Q: The target is a DUF3168 domain-containing protein from Hyphomicrobiales, with this sequence: MIAALELQAAVVAHLLADADLAALVGDRIHDSAPRAAAFPSVTFGETGQADWSSDNEAGGEVRLSLHVWSRGVGKREAWTVIGHLMRLLHDAPLSLEAHALVLLRVTFAEVRLDPDGLTEHGVVRVAALVED

The starting binder is an antibody Fv: VH: QVQLVQSGAEVKKPGASVKVSCKAFGYTFTDSIIHWVRQAPGQGLEWVGWILPYLGVTNYAQKFQGRVTMTRDTSISTAYMELSRLRSDDTAVYYCARTAEKGNQLAIWGQGTMVTVSS VL: DIQMTQSPSSVSASVGDRVTIACRASESVRKHLNWYQQRPGKAPQLLIYAADNLESGVPSRFSGSGSGTDFTLTINSLQPEDFATYYCQQSKDLPLTFGGGTKLEIK

This is the structural model for those sequences.
């Protein structure tokens, strides 16, 4: 399993195990395309992987984006979901099967109103350094 | 209608393995965690673990670590729990259950599968 | 692991009675506490989630209360179909853990 897919699996399992996040989004943590309009929800966006190997170690950087979709009043619901994502993911000690997780961190978060005027769209970006 | 349908009763000898199936209907199988819970005759409920069918990721109760394996076949919307090195105290009804749409409570339960371990 | 203690382990009551069942967690589970009913020979069924929310289709004679470590299930005006075993379960942390159960019997 490539590092990006393995990391995404570990992240999803970690998020779904949290009761406070589940109280908001339930099991609505989906790959890329949201199912029918059930809010709030989380989807994975673009995933990237880059090799950063050195003479003495093989490794890679994995970048994940998570998208929060909210139709609460204002930005409070989206930021609340993001707050749980940041709590759960920053420096999280996830176990990977075929790789060693060196570092996991949240690198970016924002909320903006989508052009439809109804949906608050949160973005959380996560970077991981993994070793082979 | 959201429904979980489990395989039939099993009788096994100590040291054998058993594999129980749980087929899902009426929802997107890959999107929801399937939990496994067992109940020995006349006893309470005991959590065994869960599987996320999307990627096959699992979490097992420490008591079962090393003896339980949970898998799935997404093409037939079916989750499996396999328990190895069976002992007489593994005799129980084994349930699969799915979480609710909101929260992580176990809203939908299969009918249960009786596994009897006797010499 | 969060340990769940239920009391009483059994109770005898008559149709029309009011019954309360207690559940205590070894540490705070905030509101992440669920109640299940299990009739003989049947799978458990969800009654109450998040301490005090009634599951769809559950009669209003059932109610839950509590937060933190102490929780109560109350059944007002018992009906014949309510004679069953009741379990609490915390869903705050893995492993999920259940109370030992309370068997409600006909007096």
């Amino acid at each position: 399993m490539i590092a990006a897919l393995e990391l995404q699996a570990a992240v999803v399992a970690h998020l779904l195990a949290d009761a406070d996040l589940a109280a908001l989004v339930g099991d609505r943590i989906h790959d890329s395309a949201p199912r029918a309009a059930a809010f709030p929800s989380v989807t994975f966006g673009e995933t990237g992987q880059a090799d950063w190997s050195s003479d003495n170690e093989a490794g890679g950087e994995v970048r994940l984006s998570l998208h929060v979709w909210s139709r609460g009043v204002g930005k409070r619901e989206a930021w609340t979901v993001i707050g749980h994502l940041m709590r759960l993911l920053h420096d999280a000690p996830l176990s990977l099967e075929a790789h060693a997780l060196v570092l996991l961190r949240v690198t970016f978060a924002e909320v903006r109103l989508d052009p439809d005027g109804l949906t608050e769209h949160g973005v959380v970006r996560v970077a991981a350094l993994v070793e082979d | 209608q959201v429904q979980l349908v489990q395989s039939g009763a099993e009788v096994k000898k100590p040291g054998a393995s058993v594999k129980v199936s749980c087929k899902a209907f009426g929802y997107t199988f890959t999107d929801s965690i399937i939990h496994w819970v067992r109940q020995a005759p006349g006893q309470g409920l005991e959590w065994v673990g869960w599987i996320l069918p999307y990627l096959g990721v699992t979490n097992y109760a420490q008591k079962f670590q090393g003896r339980v394996t949970m898998t799935r076949d997404t093409s037939i919307s079916t989750a499996y729990m396999e328990l190895s090195r069976l002992r007489s105290d593994d005799t129980a009804v084994y349930y699969c259950a799915r979480t609710a749409e909101k929260g992580n409570q176990l809203a939908i339960w299969g009918q249960g599968t009786m596994v009897t371990v006797s010499s | 692991d969060i340990q769940m203690t239920q009391s009483p382990s059994s109770v005898s009551a008559s149709v029309g009675d009011r019954v309360t069942i207690a559940c205590r967690a070894s540490e705070s589970v905030r509101k992440h506490l669920n109640w299940y009913q299990q009739r003989p020979g049947k799978a458990p069924q969800l009654l109450i989630y998040a301490a005090d929310n009634l599951e769809s289709g559950v009669p209003s004679r059932f109610s839950g209360s509590g937060s933190g470590t102490d929780f109560t299930l109350t059944i007002n005006s018992l009906q014949p179909e309510d004679f069953a075993t009741y379990y609490c379960q915390q869903s705050k942390d893995l492993p999920l853990t259940f109370g030992g159960g309370t068997k409600l019997e006909i007096k």

Where does it sit?

A: On a helical stretch and its adjoining loops, roughly Q8 to S32, near strand residue F44. Everything said here about structures and binding comes from computational prediction, not measurement. Antibody residues carry H: or L: for the heavy or light chain, each numbered sequentially; unprefixed residues are the target's.

Q: L:H32Y changes a CDR-L1 histidine that touches A19 and hydrogen-bonds to D20. Is it predicted to improve on the start?

A: Yes, an improvement, and it becomes the parent sequence for further mutations. Tyrosine keeps both contacts and also rests against D20, which may mean a closer fit. Elsewhere, H:Y54 gains contact with H30, while H:K102 leaves A23.

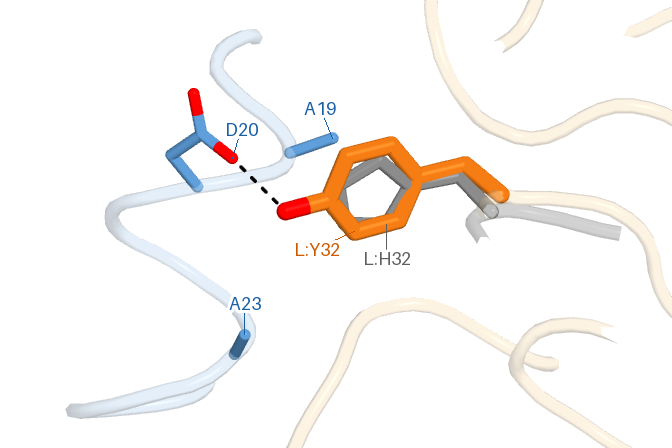
L:H32Y beside A19, D20 and A23, with the old side chain gray, the new one orange and target residues blue. Each close-up shows one of several predicted models, with close polar atoms joined by dashes; a bond that most other predictions lack is treated as absent in the text.

Q: In CDR-H1, H:I33 lies against L16 and D27, its backbone hydrogen-bonding to D27. Is H:I33H likely to harm binding?

A: Yes, likely very harmful. The mutant has no reliable placement, perhaps because a polar ring suits the hydrophobic L16 poorly.

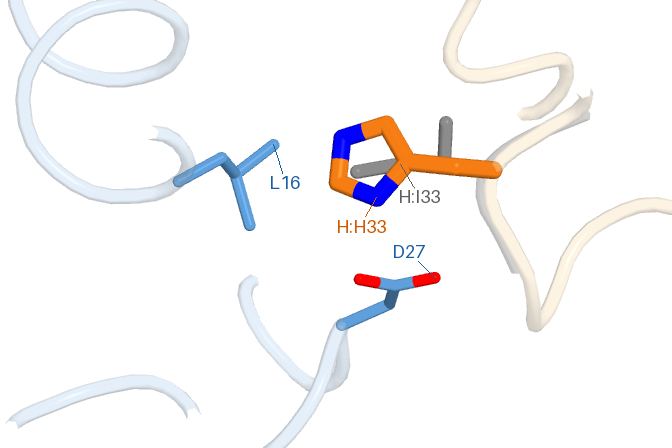
H:I33H beside L16 and D27.

Q: H:Y54 in CDR-H2 touches I29, H30 and D31 and hydrogen-bonds to the I29 backbone. With H:Y54R, is predicted binding increased, decreased or unchanged?

A: About unchanged, so the parent sequence stays. Arginine touches H30 and forms a salt bridge with D31, which H:L55 now also reaches. These gains may offset losing I29.

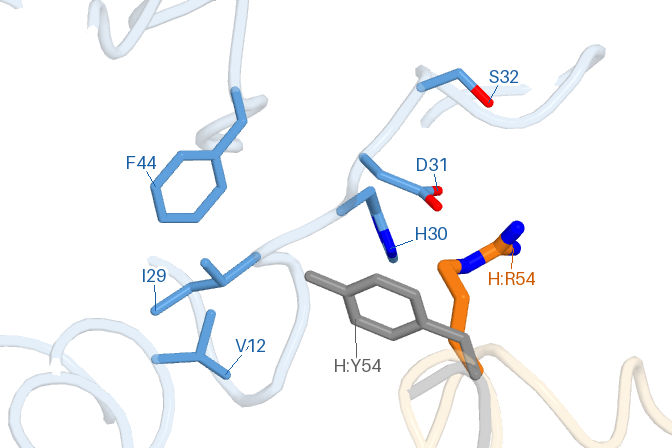
H:Y54R near I29, H30 and D31.

Q: Would L:Y32W, replacing the tyrosine against A19 and D20, tighten or loosen the modelled grip?

A: Loosen it greatly. Tryptophan keeps those contacts, including the hydrogen bond, and adds A23, so the contacts don't explain the drop. Its ring may simply be too large.

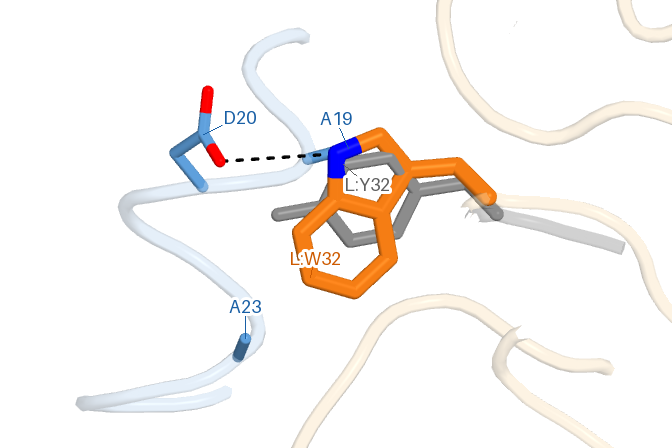
L:Y32W beside A19, D20 and A23.

Q: L:R30 in CDR-L1 forms a salt bridge with D20. Is L:R30S predicted to beat the parent sequence?

A: No, a large step backward. Serine makes no lasting target contact, suggesting that arginine's reach and positive charge matter.

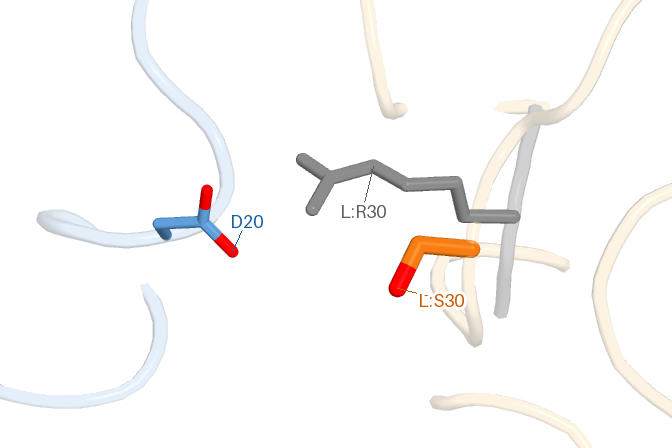
L:R30S near D20.

Q: H:N104 in CDR-H3 touches A22. Is H:N104M, combined with L:R30S at the D20 salt bridge, likely to be harmful?

A: No, likely neutral, and neither mutation is kept. Serine again contributes no steady contact, but methionine spreads across A17, A19 and A22. Since L:R30S alone is costly, this nonpolar packing probably compensates.

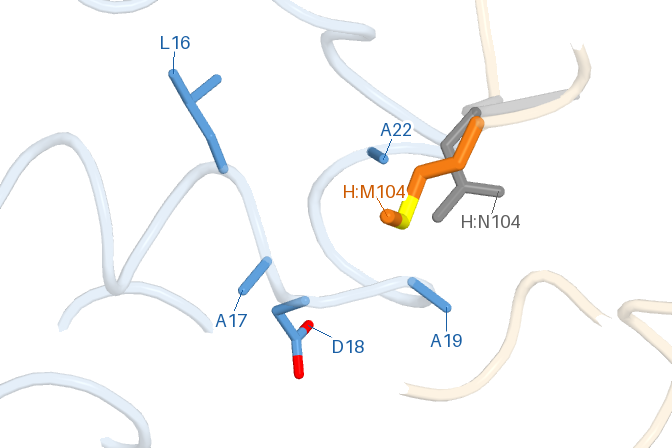
H:N104M near A17, A19 and A22.

Q: L:Y32E puts glutamate where tyrosine meets A19 and D20. How would you classify its predicted effect on binding?

A: Sharply decreased, with no dependable bound arrangement. Its negative charge probably repels D20, and the aromatic surface is gone.

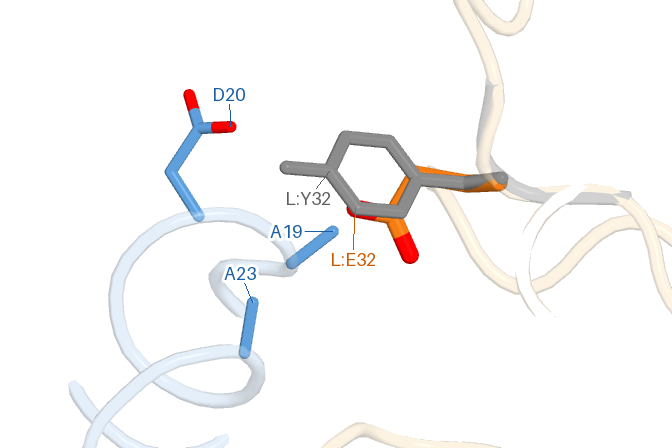
L:Y32E overlaid on the parent pose, with A19, D20 and A23.

Q: Would H:N104K, changing the asparagine against A22, be expected to tighten or loosen the grip?

A: Tighten it, and this mutant becomes the parent sequence. Lysine lies along A19 and A22 and hydrogen-bonds to the A17 backbone. As with methionine, a long, flexible side chain seems to suit this alanine-rich surface.

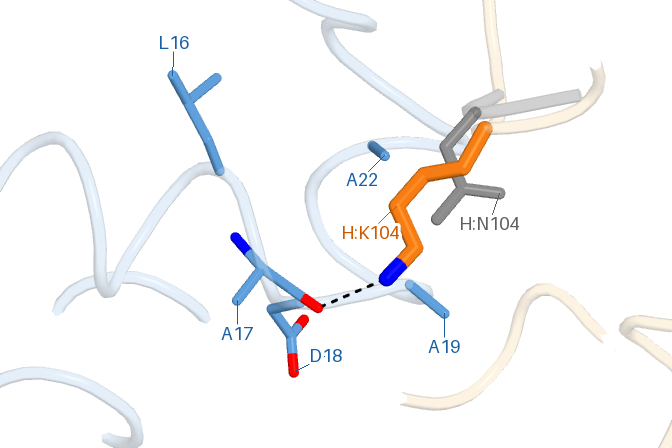
H:N104K near A17, A19 and A22.

Q: H:I33 contacts L16 and D27, while H:G103 in CDR-H3 shares a backbone hydrogen bond with A22. Is H:I33Y with H:G103A a predicted improvement?

A: No, a long step backward, with no trustworthy pose. Tyrosine might crowd L16, or alanine might strain the loop; the pair doesn't separate these effects.

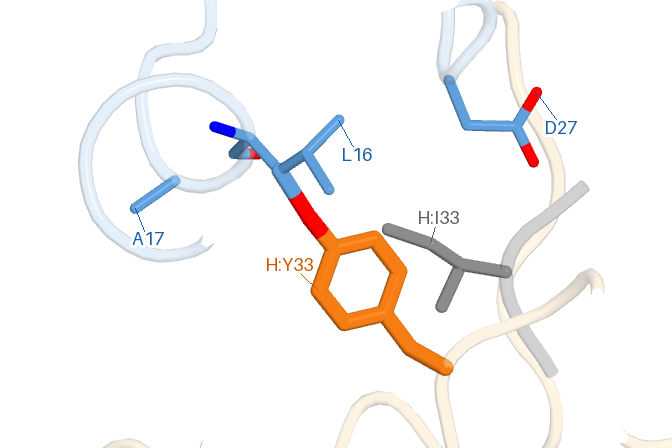
H:I33Y beside L16, A17 and D27.

Q: H:L55 in CDR-H2 touches V12. Is H:L55F likely to hurt binding?

A: No, likely neutral, so leucine stays. Phenylalanine keeps V12 and reaches H30, D31 and F44, but the wider contact brings no clear benefit.

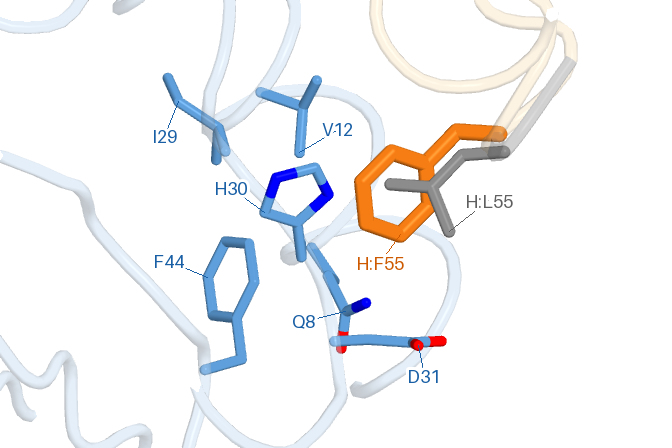
H:L55F among V12, H30, D31 and F44.

Q: H:E101 in CDR-H3 holds R28 through a salt bridge and a backbone hydrogen bond, and L:R30 pairs with D20. Does H:E101G with L:R30S leave predicted binding increased, decreased or unchanged?

A: Greatly decreased, and the antibody's position becomes uncertain. Losing both salt bridges is a plausible cause, but L:R30S is damaging by itself, so glycine's share is unknown.

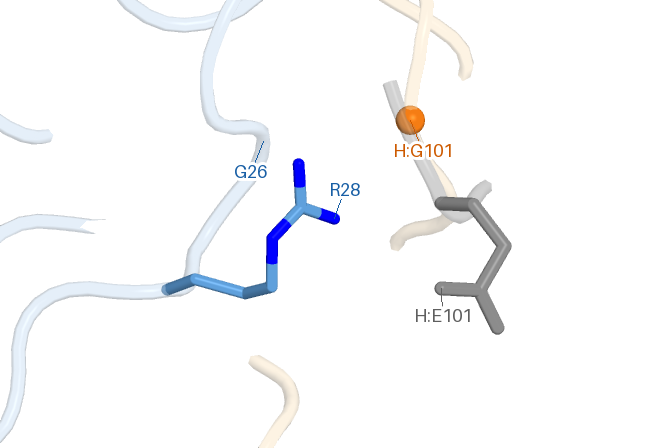
H:E101G overlaid on the parent pose, with G26 and R28.

Q: L:L94 in CDR-L3 rests on A17. Would L:L94W tighten or loosen the predicted hold?

A: Neither, likely, and it isn't kept. Tryptophan adds L16, and H:D31 meets H30. However, H:L52 loses L16, H:V57 loses A13, and H:Y54 loses a hydrogen bond to the D31 backbone, so the changes may cancel.

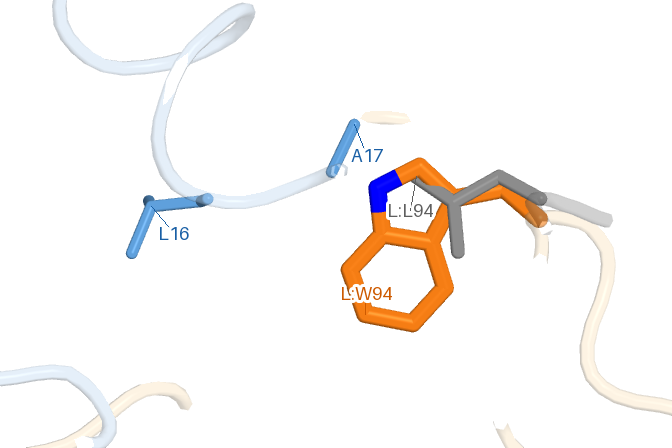
L:L94W beside L16 and A17.

Q: Is H:L55S, replacing the leucine on V12, predicted to improve on the parent sequence?

A: No, a major step backward, without a convincing docked structure. Since phenylalanine is tolerated, serine is probably too small and polar to cover V12.

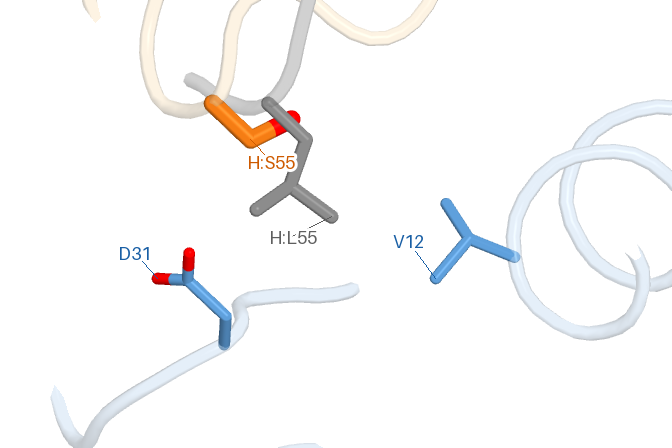
H:L55S near V12 and D31.

Q: Is H:I33E, at the isoleucine against L16 and D27, likely to harm binding?

A: Yes, likely severely, and no reliable pose emerges. Glutamate would put charge beside hydrophobic L16 and acidic D27, presumably suiting neither.

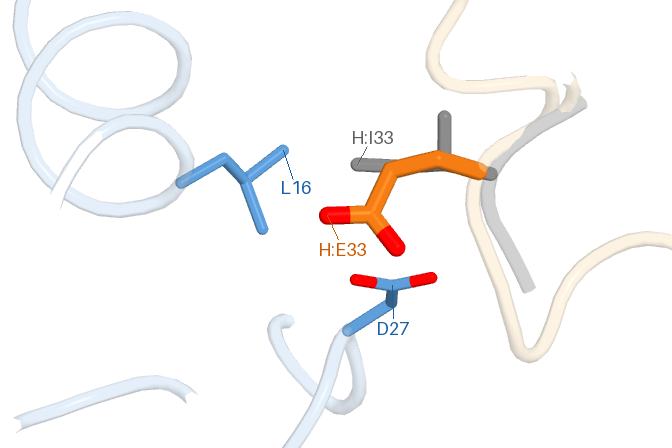
H:I33E overlaid on the parent pose, with L16 and D27.

Q: In CDR-H2, H:L52 touches L16 and H:L55 touches V12. How would you classify predicted binding for H:L52Y with H:L55F?

A: Increased, and both are kept. Tyrosine sits against L16 and D27, hydrogen-bonding to H30 and the backbones of D27 and I29. Phenylalanine covers V12, I29, H30, D31 and F44. Nearby, H:D31 gains a hydrogen bond to H30, H:Y54 gains one to D31, and H:V57 reaches V12. Because H:L55F alone is neutral, tyrosine probably drives the gain, though it may need phenylalanine beside it.

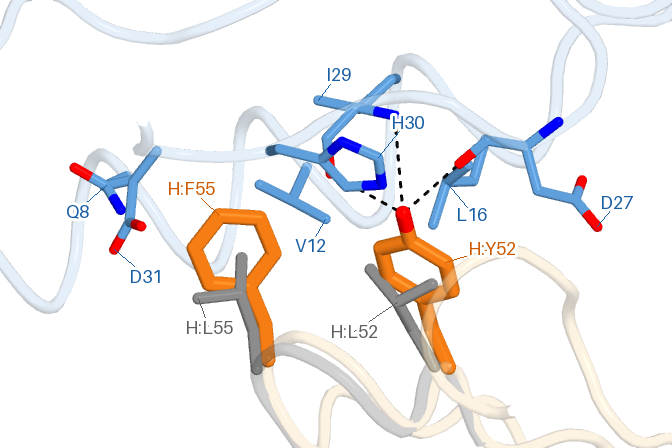
H:L52Y and H:L55F among V12, L16, D27, I29, H30 and D31.

Q: Which design ranks best overall?

A: The one carrying L:H32Y, H:N104K, H:L52Y and H:L55F. It has a confidently modelled interface and is predicted to bind far better than the start. Its sequence is: VH: QVQLVQSGAEVKKPGASVKVSCKAFGYTFTDSIIHWVRQAPGQGLEWVGWIYPYFGVTNYAQKFQGRVTMTRDTSISTAYMELSRLRSDDTAVYYCARTAEKGKQLAIWGQGTMVTVSS VL: DIQMTQSPSSVSASVGDRVTIACRASESVRKYLNWYQQRPGKAPQLLIYAADNLESGVPSRFSGSGSGTDFTLTINSLQPEDFATYYCQQSKDLPLTFGGGTKLEIK

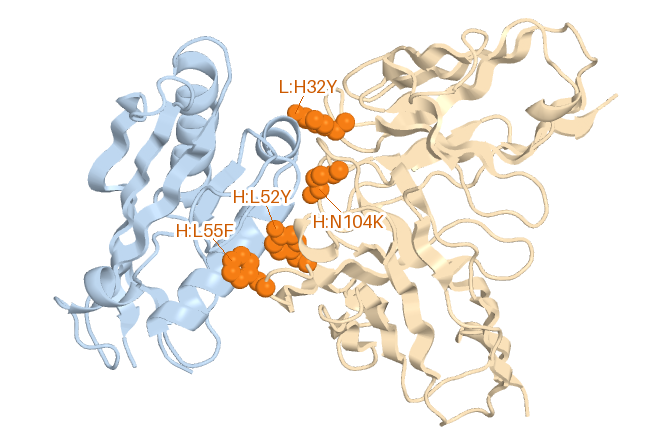
The whole final complex, with the target pale blue, the binder pale orange and side chains that differ from the start as orange spheres.

Q: What does this target want from a binder?

A: The predictions favor hydrophobic cover over the helix, bordered by polar contacts. Around V12, A13 and L16, that means isoleucine at H:33 and leucine or phenylalanine at H:55, alongside the unvaried H:W50 and H:V57. With H:F55 present, they favor tyrosine at H:52, whose ring covers L16 while its hydroxyl can engage the neighboring loop. H:54 accepts tyrosine or arginine.

Around D20, they favor arginine at L:30 and tyrosine at L:32. A long side chain such as lysine at H:104 spans A17, A19 and A22, while the CDR-H3 backbone holds A22 and R28.

They argue against histidine or glutamate at H:33, serine at H:55, tryptophan or glutamate at L:32, and giving up the D20 salt bridge without compensation. A larger side chain that touches more of the target does not necessarily improve predicted binding.